The target was the NADPH-dependent FMN reductase-like domain-containing protein from Eubacteriales.

Target sequence: MKVVAVLGSANENGSSSSLAREVLRGAKAAGHETIVYRLDKMNVHGCQGCGFCRKNQKDCRIQDDLTAYWKDLHQCGALILSSPNYYSQVAGPMITFMNRHYCLTDEKGICRLHPGIKLVGVFAQGNTDEKAYLAQYNWFLGIFRSKGMVLTDTLICAGEQKLTVDSPLMKKAFATGRAL

Starting minibinder sequence: SDDWLREIKLNPEQRQALESYLERMKKALHETQQELQDPGLSGEDRARKQETAARLTRMIGMAKIILAAN

This is the structural model for those sequences.
């Protein structure tokens, strides 16, 4: 199946990006096709409030670097969302990205994506208590769960850590991807 | 093709979440079908509701395929 990852960090070597790539390595080992979207490399506009998507029951009309993403999202079996925690929140680019998914919801509040997309959240935070921001992560992931996605795992890198392939969290990330 | 839907594996919590979502889709379809019985609907509103009903029917079928494989 197709596995789509969206990376919210501008830091290629950051903990959230490293964990998300390890999930993808597991998914590749299971024979899945993987596709990566790096938000910091993309021109992504905010929602303009134009109403086109609701009036026409279609994906957003804005032509930007999400145009290819909508196509992949309609065809994927899993979505991996990764972000650093900035000031108790997912990074700003991830919020802009999240807002654009309004275009997928019909007048009955039902998402036009096929149901049962597997969802993985990947977060990195300075606070060493991995439970410190669960409410914020669950609210962010909840937007995607409301679209018929099924949460598989939430991976949290708490505190500054040097992640290697042998780190317990990296092993968990690989296993998560392999089990998709 | 939809063959990949049969290969989606769900744990019990994920299965229950999909079952709950299936019930939301069924409710939405029923409501849309009731609204289509209104002779006062504009042609534009009728066409939009017909499209919604067709999409919900297809999506309900997809959810049933996944659940049947689990």
């Amino acid at each position: 199946m197709k596995v789509v990852a969206v990376l919210g960090s501008a830091n290629e070597n950051g903990s959230s990006s490293s964990l998300a790539r390890e999930v993808l390595r597991g998914a590749k080992a299971a024979g899945h096709e993987t596709i990566v979207y790096r938000l910091d490399k993309m021109n992504v506009h905010g929602c303009q409030g134009c109403g086109f998507c609701r009036k026409n029951q279609k994906d957003c009309r804005i032509q930007d670097d999400l145009t290819a993403y909508w196509k992949d999202l309609h065809q994927c079996g899993a979505l991996i969302l990764s972000s650093p925690n900035y000031y108790s929140q997912v990074a700003g680019p991830m919020i802009t990205f999240m807002n654009r998914h309004y275009c997928l919801t019909d007048e009955k509040g039902i998402c036009r994506l096929h149901p049962g997309i597997k969802l993985v959240g990947v977060f990195a935070q300075g606070n060493t208590d991995e439970k410190a921001y669960l409410a914020q992560y669950n609210w962010f992931l909840g937007i995607f769960r409301s679209k018929g996605m099924v949460l598989t795992d939430t991976l949290i890198c708490a505190g500054e850590q040097k992640l290697t392939v042998d780190s317990p969290l990296m092993k968990k990330a690989f296993a998560t991807g392999r089990a998709l | 093709s939809d063959d990949w839907l049969r290969e989606i594996k769900l744990n019990p919590e994920q299965r229950q979440a999909l079952e709950s979502y299936l019930e939301r889709m069924k409710k939405a379809l029923h409501e849309t079908q009731q609204e289509l019985q209104d002779p006062g609907l504009s042609g534009e509103d009728r066409a939009r509701k017909q499209e919604t009903a067709a999409r919900l029917t297809r999506m309900i079928g997809m959810a049933k395929i996944i659940l049947a494989a689990n």

Every structure and every effect on binding described here was computed rather than measured.

## Mutant 1: positions 55 and 59

With methionine in place of Arg55 and glutamine in place of Met59, the binder was predicted to form a tighter complex than the starting design did.

On the binder's third helix, Met59 had only grazed a target loop, whereas Gln59 hydrogen-bonded to that loop's backbone at Cys111, Arg112 and Leu113. Met55 stayed against target Asp106 and Arg112 but gave up arginine's salt bridge to Asp106 and hydrogen bond to Gln57. An amide suits exposed backbone, so the glutamine plausibly outweighed that loss, although neither edit was tested alone. Both were carried forward.

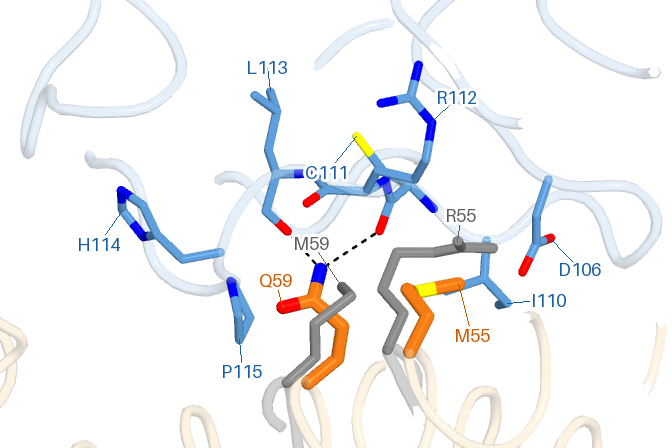
Methionine in place of Arg55 and glutamine in place of Met59, with old side chains gray, new ones orange, and target residues, including Asp106 and Cys111 to Leu113, blue. The close-ups each come from a single predicted structure, whose polar contacts are dashed; the text counts only contacts that most of the models share.

## Mutant 2: positions 17 and 18

Glutamate in place of Ala17, with methionine in place of Leu18, gave what was probably a better binder, according to the prediction.

Both sites lay on the binder's second helix. Ala17 had scarcely reached target Val150, while the longer, negatively charged Glu17 formed a salt bridge with target Arg145. Met18 rested on target Pro115, as leucine had. Binder Trp4 and Ile8 also gained contact with target Gly116, though Lys9 and Gln14 of the binder lost interactions. Both edits were kept.

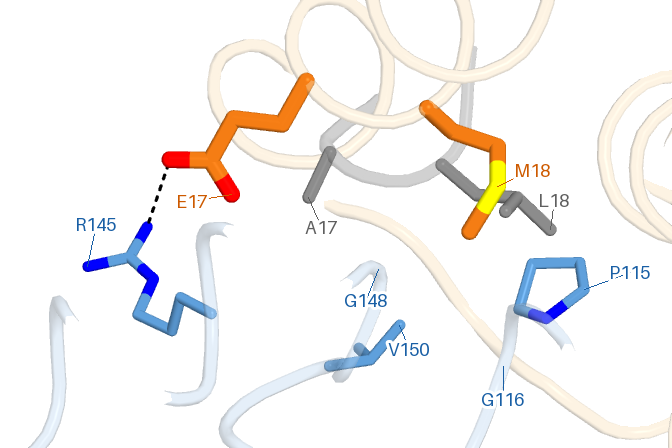
Glutamate in place of Ala17 and methionine in place of Leu18, with target Pro115, Arg145 and Val150.

## Mutant 3: positions 25 and 37

Judged against the best design so far, the mutant with isoleucine in place of Met25 and asparagine in place of Gln37 had a far looser predicted hold.

In the second helix, binder Met25 had lain against target Ile110 and Cys111; the shorter, branched isoleucine reached only Ile110. Binder Tyr21 and Arg24 also lost hydrogen bonds to the target backbone. Position 37 made no lasting contact in either form, which pointed to position 25 as the likelier cause. Neither edit was kept.

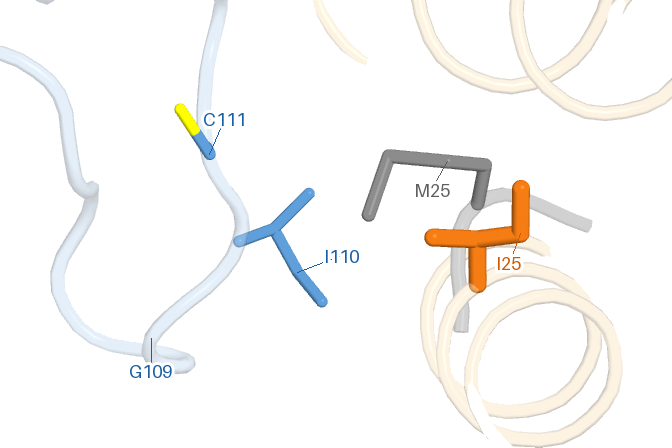
Isoleucine in place of Met25, with target Gly109, Ile110 and Cys111.

## Mutant 4: positions 17 and 55

Putting tryptophan in place of Glu17 and arginine in place of Met55 boosted predicted affinity.

Binder Trp17 traded the salt bridge with target Arg145 for contact with Ser146 and Gly148, small residues that can leave room for a broad ring. The restored Arg55 paired again with target Asp106 while lying along Arg112. Binder Tyr21 also shifted, meeting target Ile110 and moving its hydrogen bond from the backbone of Leu113 to that of Cys111. Either edit could have driven the gain, and both joined Met18 and Gln59 in the best design so far.

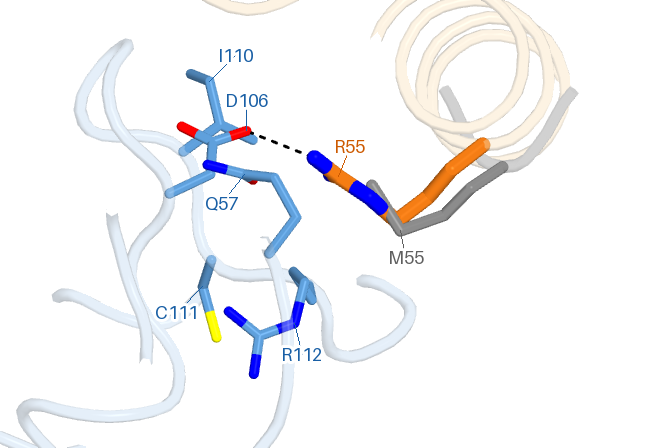
Arginine in place of Met55, with target Gln57, Asp106 and Arg112.

## Mutant 5: positions 5 and 55

The binder bearing isoleucine in place of Leu5 and aspartate in place of Arg55 was expected to form a looser complex than the best design so far.

Binder Asp55 lost the salt bridge to target Asp106 and only brushed Arg112. A short acid was probably a poor substitute where the partner was itself acidic. In the binder's first helix, position 5 lost just a faint contact with target Pro115. Both edits were dropped.

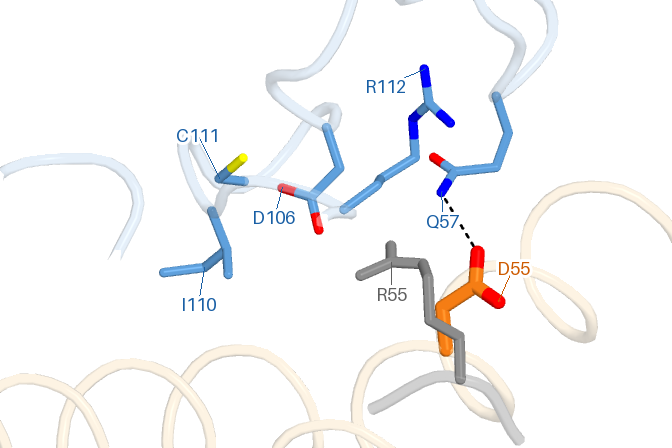
Aspartate in place of Arg55, with target Asp106 and Arg112.

## Mutant 6: positions 17 and 21

Glutamate in place of Trp17, with histidine in place of Tyr21, probably made a worse binder, as modelled.

Binder Glu17 recovered its salt bridge with target Arg145 but left Ser146 and Gly148. The smaller His21 merely skimmed the surface, without tyrosine's close fit against target Ile110 and Gly148 or its hydrogen bond to the Cys111 backbone. The regained charge pair apparently could not make up for the large rings, and neither edit was retained.

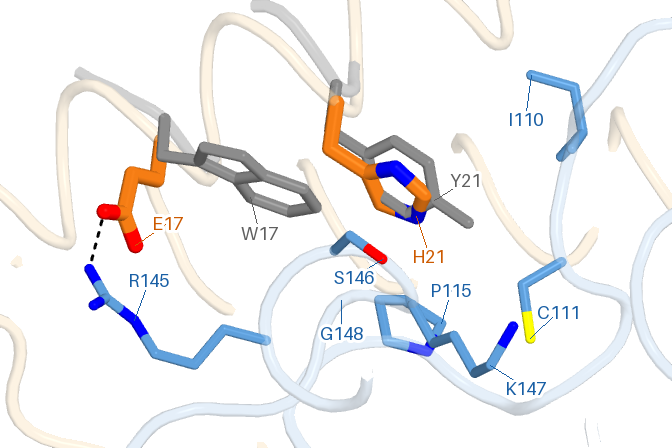
Glutamate in place of Trp17 and histidine in place of Tyr21, with target Ile110, Cys111, Arg145 and Gly148.

## Mutant 7: positions 62 and 63

With leucine in place of both Met62 and Ala63, the computed hold was neither firmer nor looser than that of the best design so far.

These third-helix positions faced target Pro115. Binder Leu62 kept that contact but lost target His114, while Leu63 pressed closer to the proline than alanine had and binder Met18 came away from it. Nonpolar contact seemed to have been redistributed without a net benefit. The edits were not carried forward.

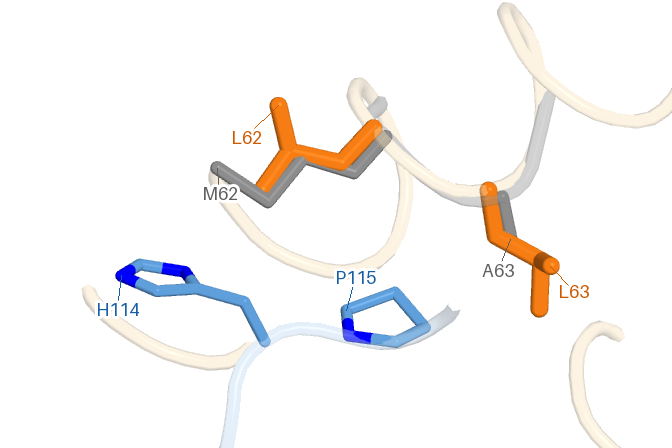
Leucine in place of Met62 and of Ala63, with target His114 and Pro115.

## Mutant 8: positions 10 and 55

Glycine in place of Leu10 and asparagine in place of Arg55 severely compromised predicted affinity.

Leu10, in the loop after the binder's first helix, had covered target Val150. Glycine had no side chain to offer and may also have made the loop more flexible. Neutral Asn55 could not form the salt bridge to target Asp106, and binder Trp17 slid from target Ser146 and Gly148 to Arg145. Both edits may have contributed, and both were discarded.

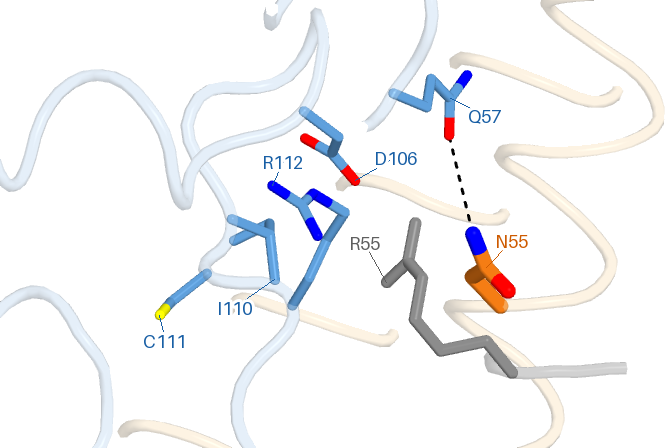
Asparagine in place of Arg55, with target Gln57, Asp106 and Arg112.

## Mutant 9: positions 8 and 24

With arginine in place of Ile8 and valine in place of Arg24, the modelled complex was far looser than with the best design so far.

In the binder's loop, Ile8 had sat against target Gly116 and Val150. Arg8 hydrogen-bonded to the target backbone at Gly77 and Gly116, but left Val150 and brought its positive charge close to Lys118, a possible source of repulsion. Binder position 24 hardly met target Ile110 before or after, yet its neighbour Tyr21 lost its grip on target Ile110 and Cys111. The edits were set aside.

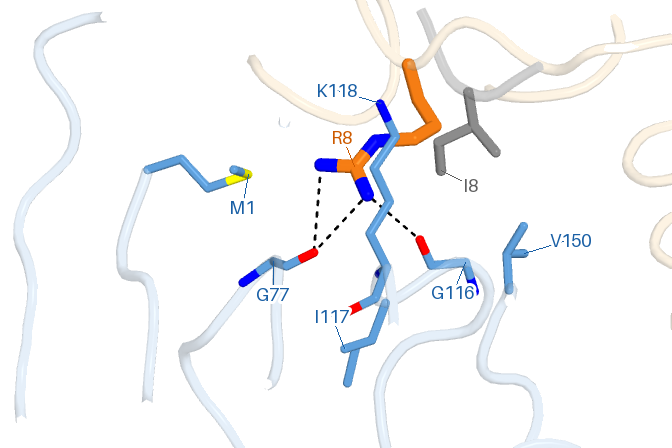
Arginine in place of Ile8, with target Gly77, Gly116, Lys118 and Val150.

## Mutant 10: positions 35 and 66

Histidine in place of Glu35, with valine in place of Ile66, was predicted to give a probably weaker binder.

Glu35, on the binder's second helix, had formed a salt bridge with target Lys108, which a mostly uncharged histidine could not sustain. Binder Val66 lost only glancing contacts with target Pro115 and Gly116, so the missing charge pair was the more plausible explanation. Neither edit was kept.

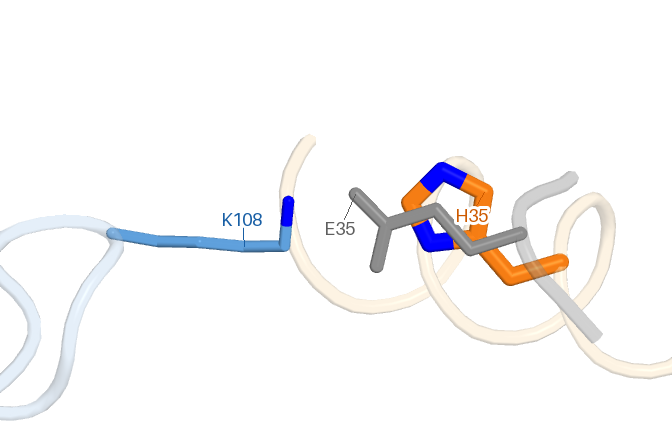
Histidine in place of Glu35, with target Lys108.

## Mutant 11: positions 18 and 25

Compared with the best design so far, the mutant with glutamate in place of Met18 and tyrosine in place of Met25 had a much looser predicted hold.

The binder adopted a different pose. Its methionines had rested on target Pro115 and Ile110; now Glu18 paired with target Arg145, and Tyr25 lightly touched the target around Ser146. A charge and a bulky ring may have been incompatible with the original nonpolar contacts, although the rearrangement made individual effects hard to read. Both edits were dropped.

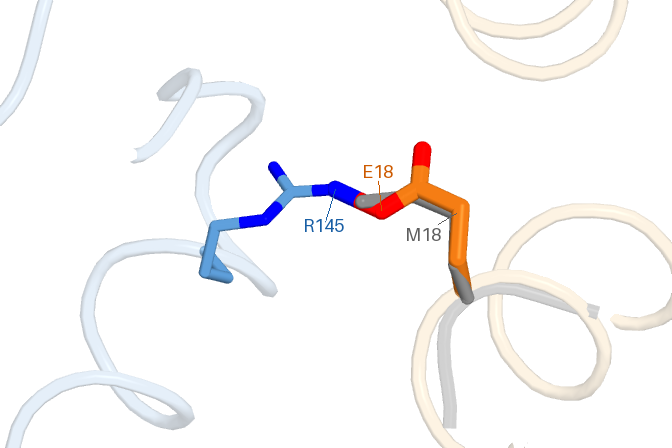
Glutamate in place of Met18, with target Arg145 and the old binder laid onto the new pose.

## Mutant 12: positions 21 and 56

Phenylalanine in place of Tyr21 and proline in place of Leu56 sharply reduced computed affinity.

Lacking a hydroxyl, binder Phe21 lost the hydrogen bond to the backbone of target Cys111 and settled against Pro115, Lys147 and Gly148. Binder Pro56 still met target Ile110, but proline tends to distort helices, and the adjacent Arg55 lost its salt bridge to target Asp106. The two effects could not be separated, and neither edit was retained.

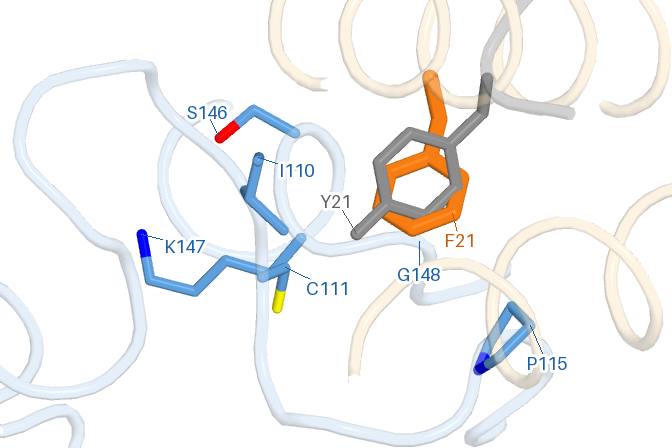
Phenylalanine in place of Tyr21, with target Cys111, Pro115, Lys147 and Gly148.

## Mutant 13: positions 18 and 48

The binder carrying tryptophan in place of Met18 and glutamine in place of Arg48 was predicted to form a looser complex than the best design so far.

Binder Trp18 spread from target Pro115 onto Gly116, Gly148 and Val150, while Gln48, on the third helix, hydrogen-bonded to the target backbone at Lys55 and Asn56. These added contacts did not explain the decline. Binder Tyr21 did lose touch with target Gly148, perhaps crowded by the new ring. The edits were discarded.

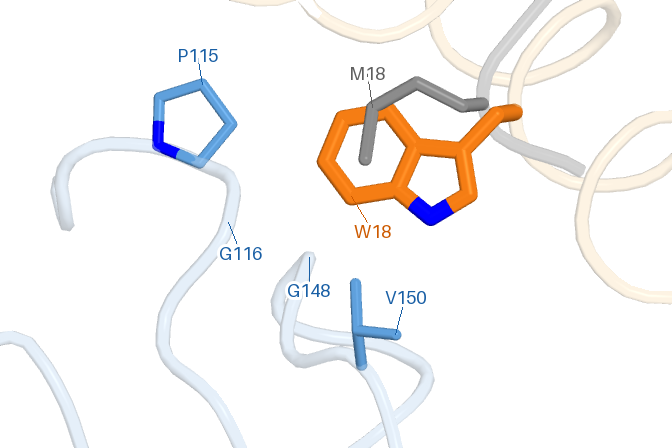
Tryptophan in place of Met18, with target Pro115, Gly116, Gly148 and Val150.

## Mutant 14: positions 18 and 55

Tyrosine in place of Met18, with aspartate in place of Arg55, probably made a far worse binder, by the prediction.

Binder Tyr18 gained hydrogen bonds to the target backbone at Gly116 and Gly148, but binder Tyr21 again came away from Gly148. Asp55 made no lasting contact, and binder Gln59 lost its hydrogen bond to target Leu113, as it had in mutant 5. Crowding at position 18 may have compounded the missing salt bridge. Neither edit was kept.

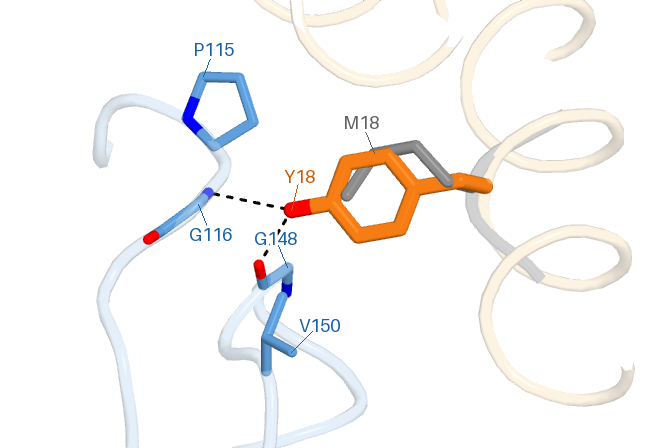
Tyrosine in place of Met18, with target Pro115, Gly116, Gly148 and Val150.

## Mutant 15: positions 4 and 48

With phenylalanine in place of Trp4 and serine in place of Arg48, the modelled hold was about as firm as that of the best design so far.

In the binder's first helix, Phe4 gave up tryptophan's contacts with target Gly77 and His114. Binder Ser48 no longer reached target Asn56. That smaller side chains were tolerated suggested these contacts contributed little. The edits were not carried forward.

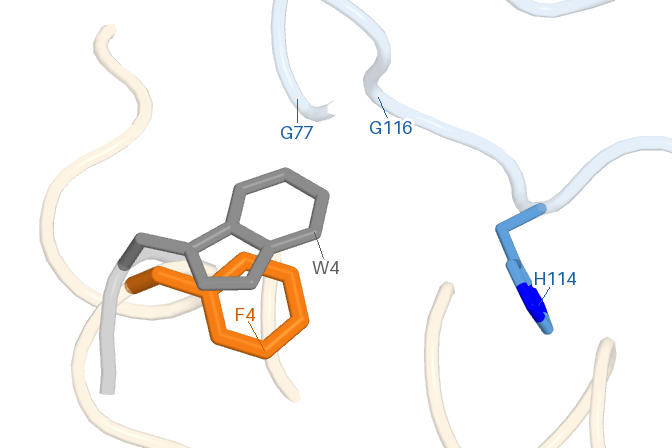
Phenylalanine in place of Trp4, with target Gly77, His114 and Gly116.

## Mutant 16: positions 8 and 52

Histidine in place of Ile8 and serine in place of Thr52 left predicted affinity about the same.

Binder His8 preserved the contacts with target Gly116 and Val150, hydrogen-bonded to the Gly116 backbone and touched Lys118. Unlike arginine, it stayed on Val150 and would be largely uncharged, which may explain the tolerance. On the third helix, binder Ser52 lost only marginal contacts with target Gln57 and Asp106. The best design so far was unchanged.

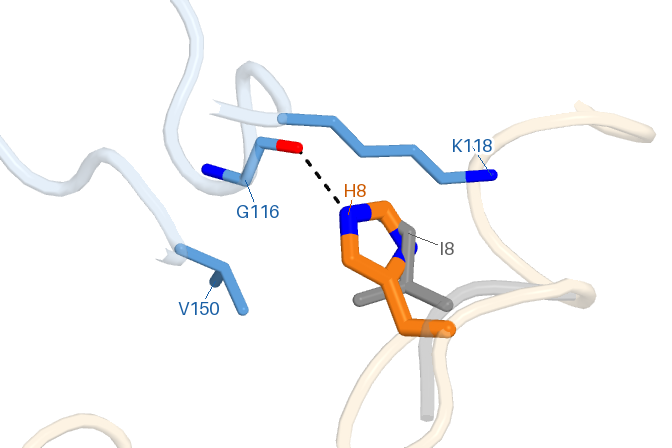
Histidine in place of Ile8, with target Gly116, Lys118 and Val150.

## Mutant 17: positions 59 and 63

With lysine in place of Gln59 and glutamate in place of Ala63, the complex was expected to be looser than with the best design so far.

Binder Lys59 kept the hydrogen bonds to the backbone of target Cys111 and Leu113, and Glu63 leaned on target Pro115, so their direct contacts did not account for the result. Placing charges beside the nonpolar proline may have been costly. Binder Met18 also lost contact with that proline, and binder Tyr21 with target Gly148. Both edits were dropped.

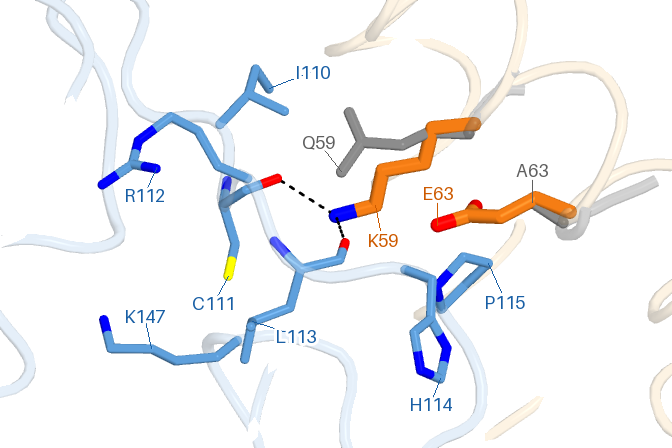
Lysine in place of Gln59 and glutamate in place of Ala63, with target Cys111, Leu113 and Pro115.

## Mutant 18: positions 17 and 21

Tyrosine in place of Trp17, with histidine in place of Tyr21, was modelled as a probably poorer binder.

Binder Tyr17 hydrogen-bonded to the backbone of target Ser146 but lacked tryptophan's broad contact there and at Gly148. His21 again lost the interactions with target Ile110, Cys111 and Gly148. Both mutants containing His21 fared worse, which cast suspicion on it, though both also lacked Trp17. Neither edit was kept.

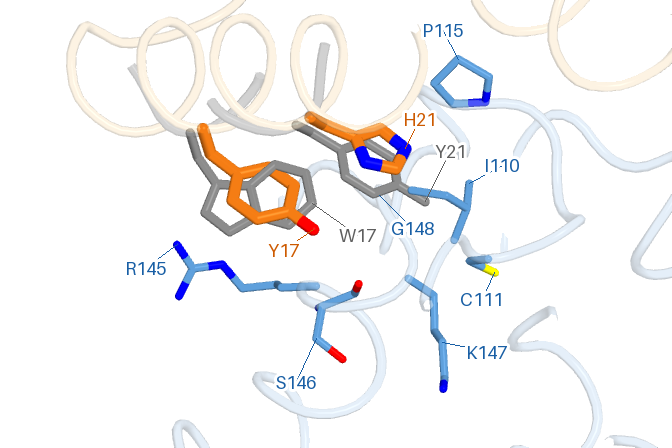
Tyrosine in place of Trp17 and histidine in place of Tyr21, with target Ile110, Cys111, Ser146 and Gly148.

## The resulting design

Mutant 4 was the best overall, with a confidently modelled interface and far better predicted binding than the start. It carried tryptophan in place of Ala17, methionine in place of Leu18 and glutamine in place of Met59.

Final sequence: SDDWLREIKLNPEQRQWMESYLERMKKALHETQQELQDPGLSGEDRARKQETAARLTRQIGMAKIILAAN

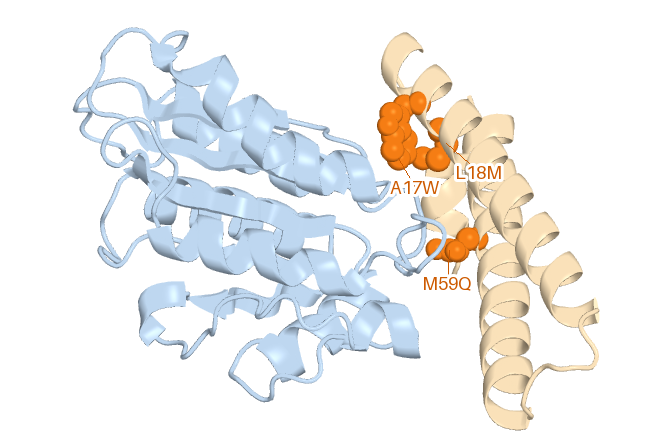
The whole final complex, with the target pale blue, the binder pale orange and side chains that differ from the start as orange spheres.

The predictions favored a binder that gripped the target loop from Asp106 to Gly116 and covered the patch from Ser146 to Val150. Because edits came in pairs, each position's role remained an inference. The preferred binder offered Gln59 and Tyr21 as hydrogen-bond partners for the loop's backbone, and a broad ring at position 17 over target Ser146 and Gly148. Its flexible, nonpolar Met18 and Met25 met target Pro115 and Ile110, and uncharged side chains at 8 and 10 covered target Val150. Complementary charges paired binder Arg55 with target Asp106, and binder Glu35 with target Lys108.

Binder positions 4, 48, 52, 62 and 63 each tolerated some change. The predictions argued against aspartate or asparagine at 55, replacing Tyr21 or Met25, large rings or an acid at 18, arginine at 8, glycine at 10, proline at 56, and new charges around target Pro115. Extra contacts were not favored when they came at the expense of Tyr21's fit.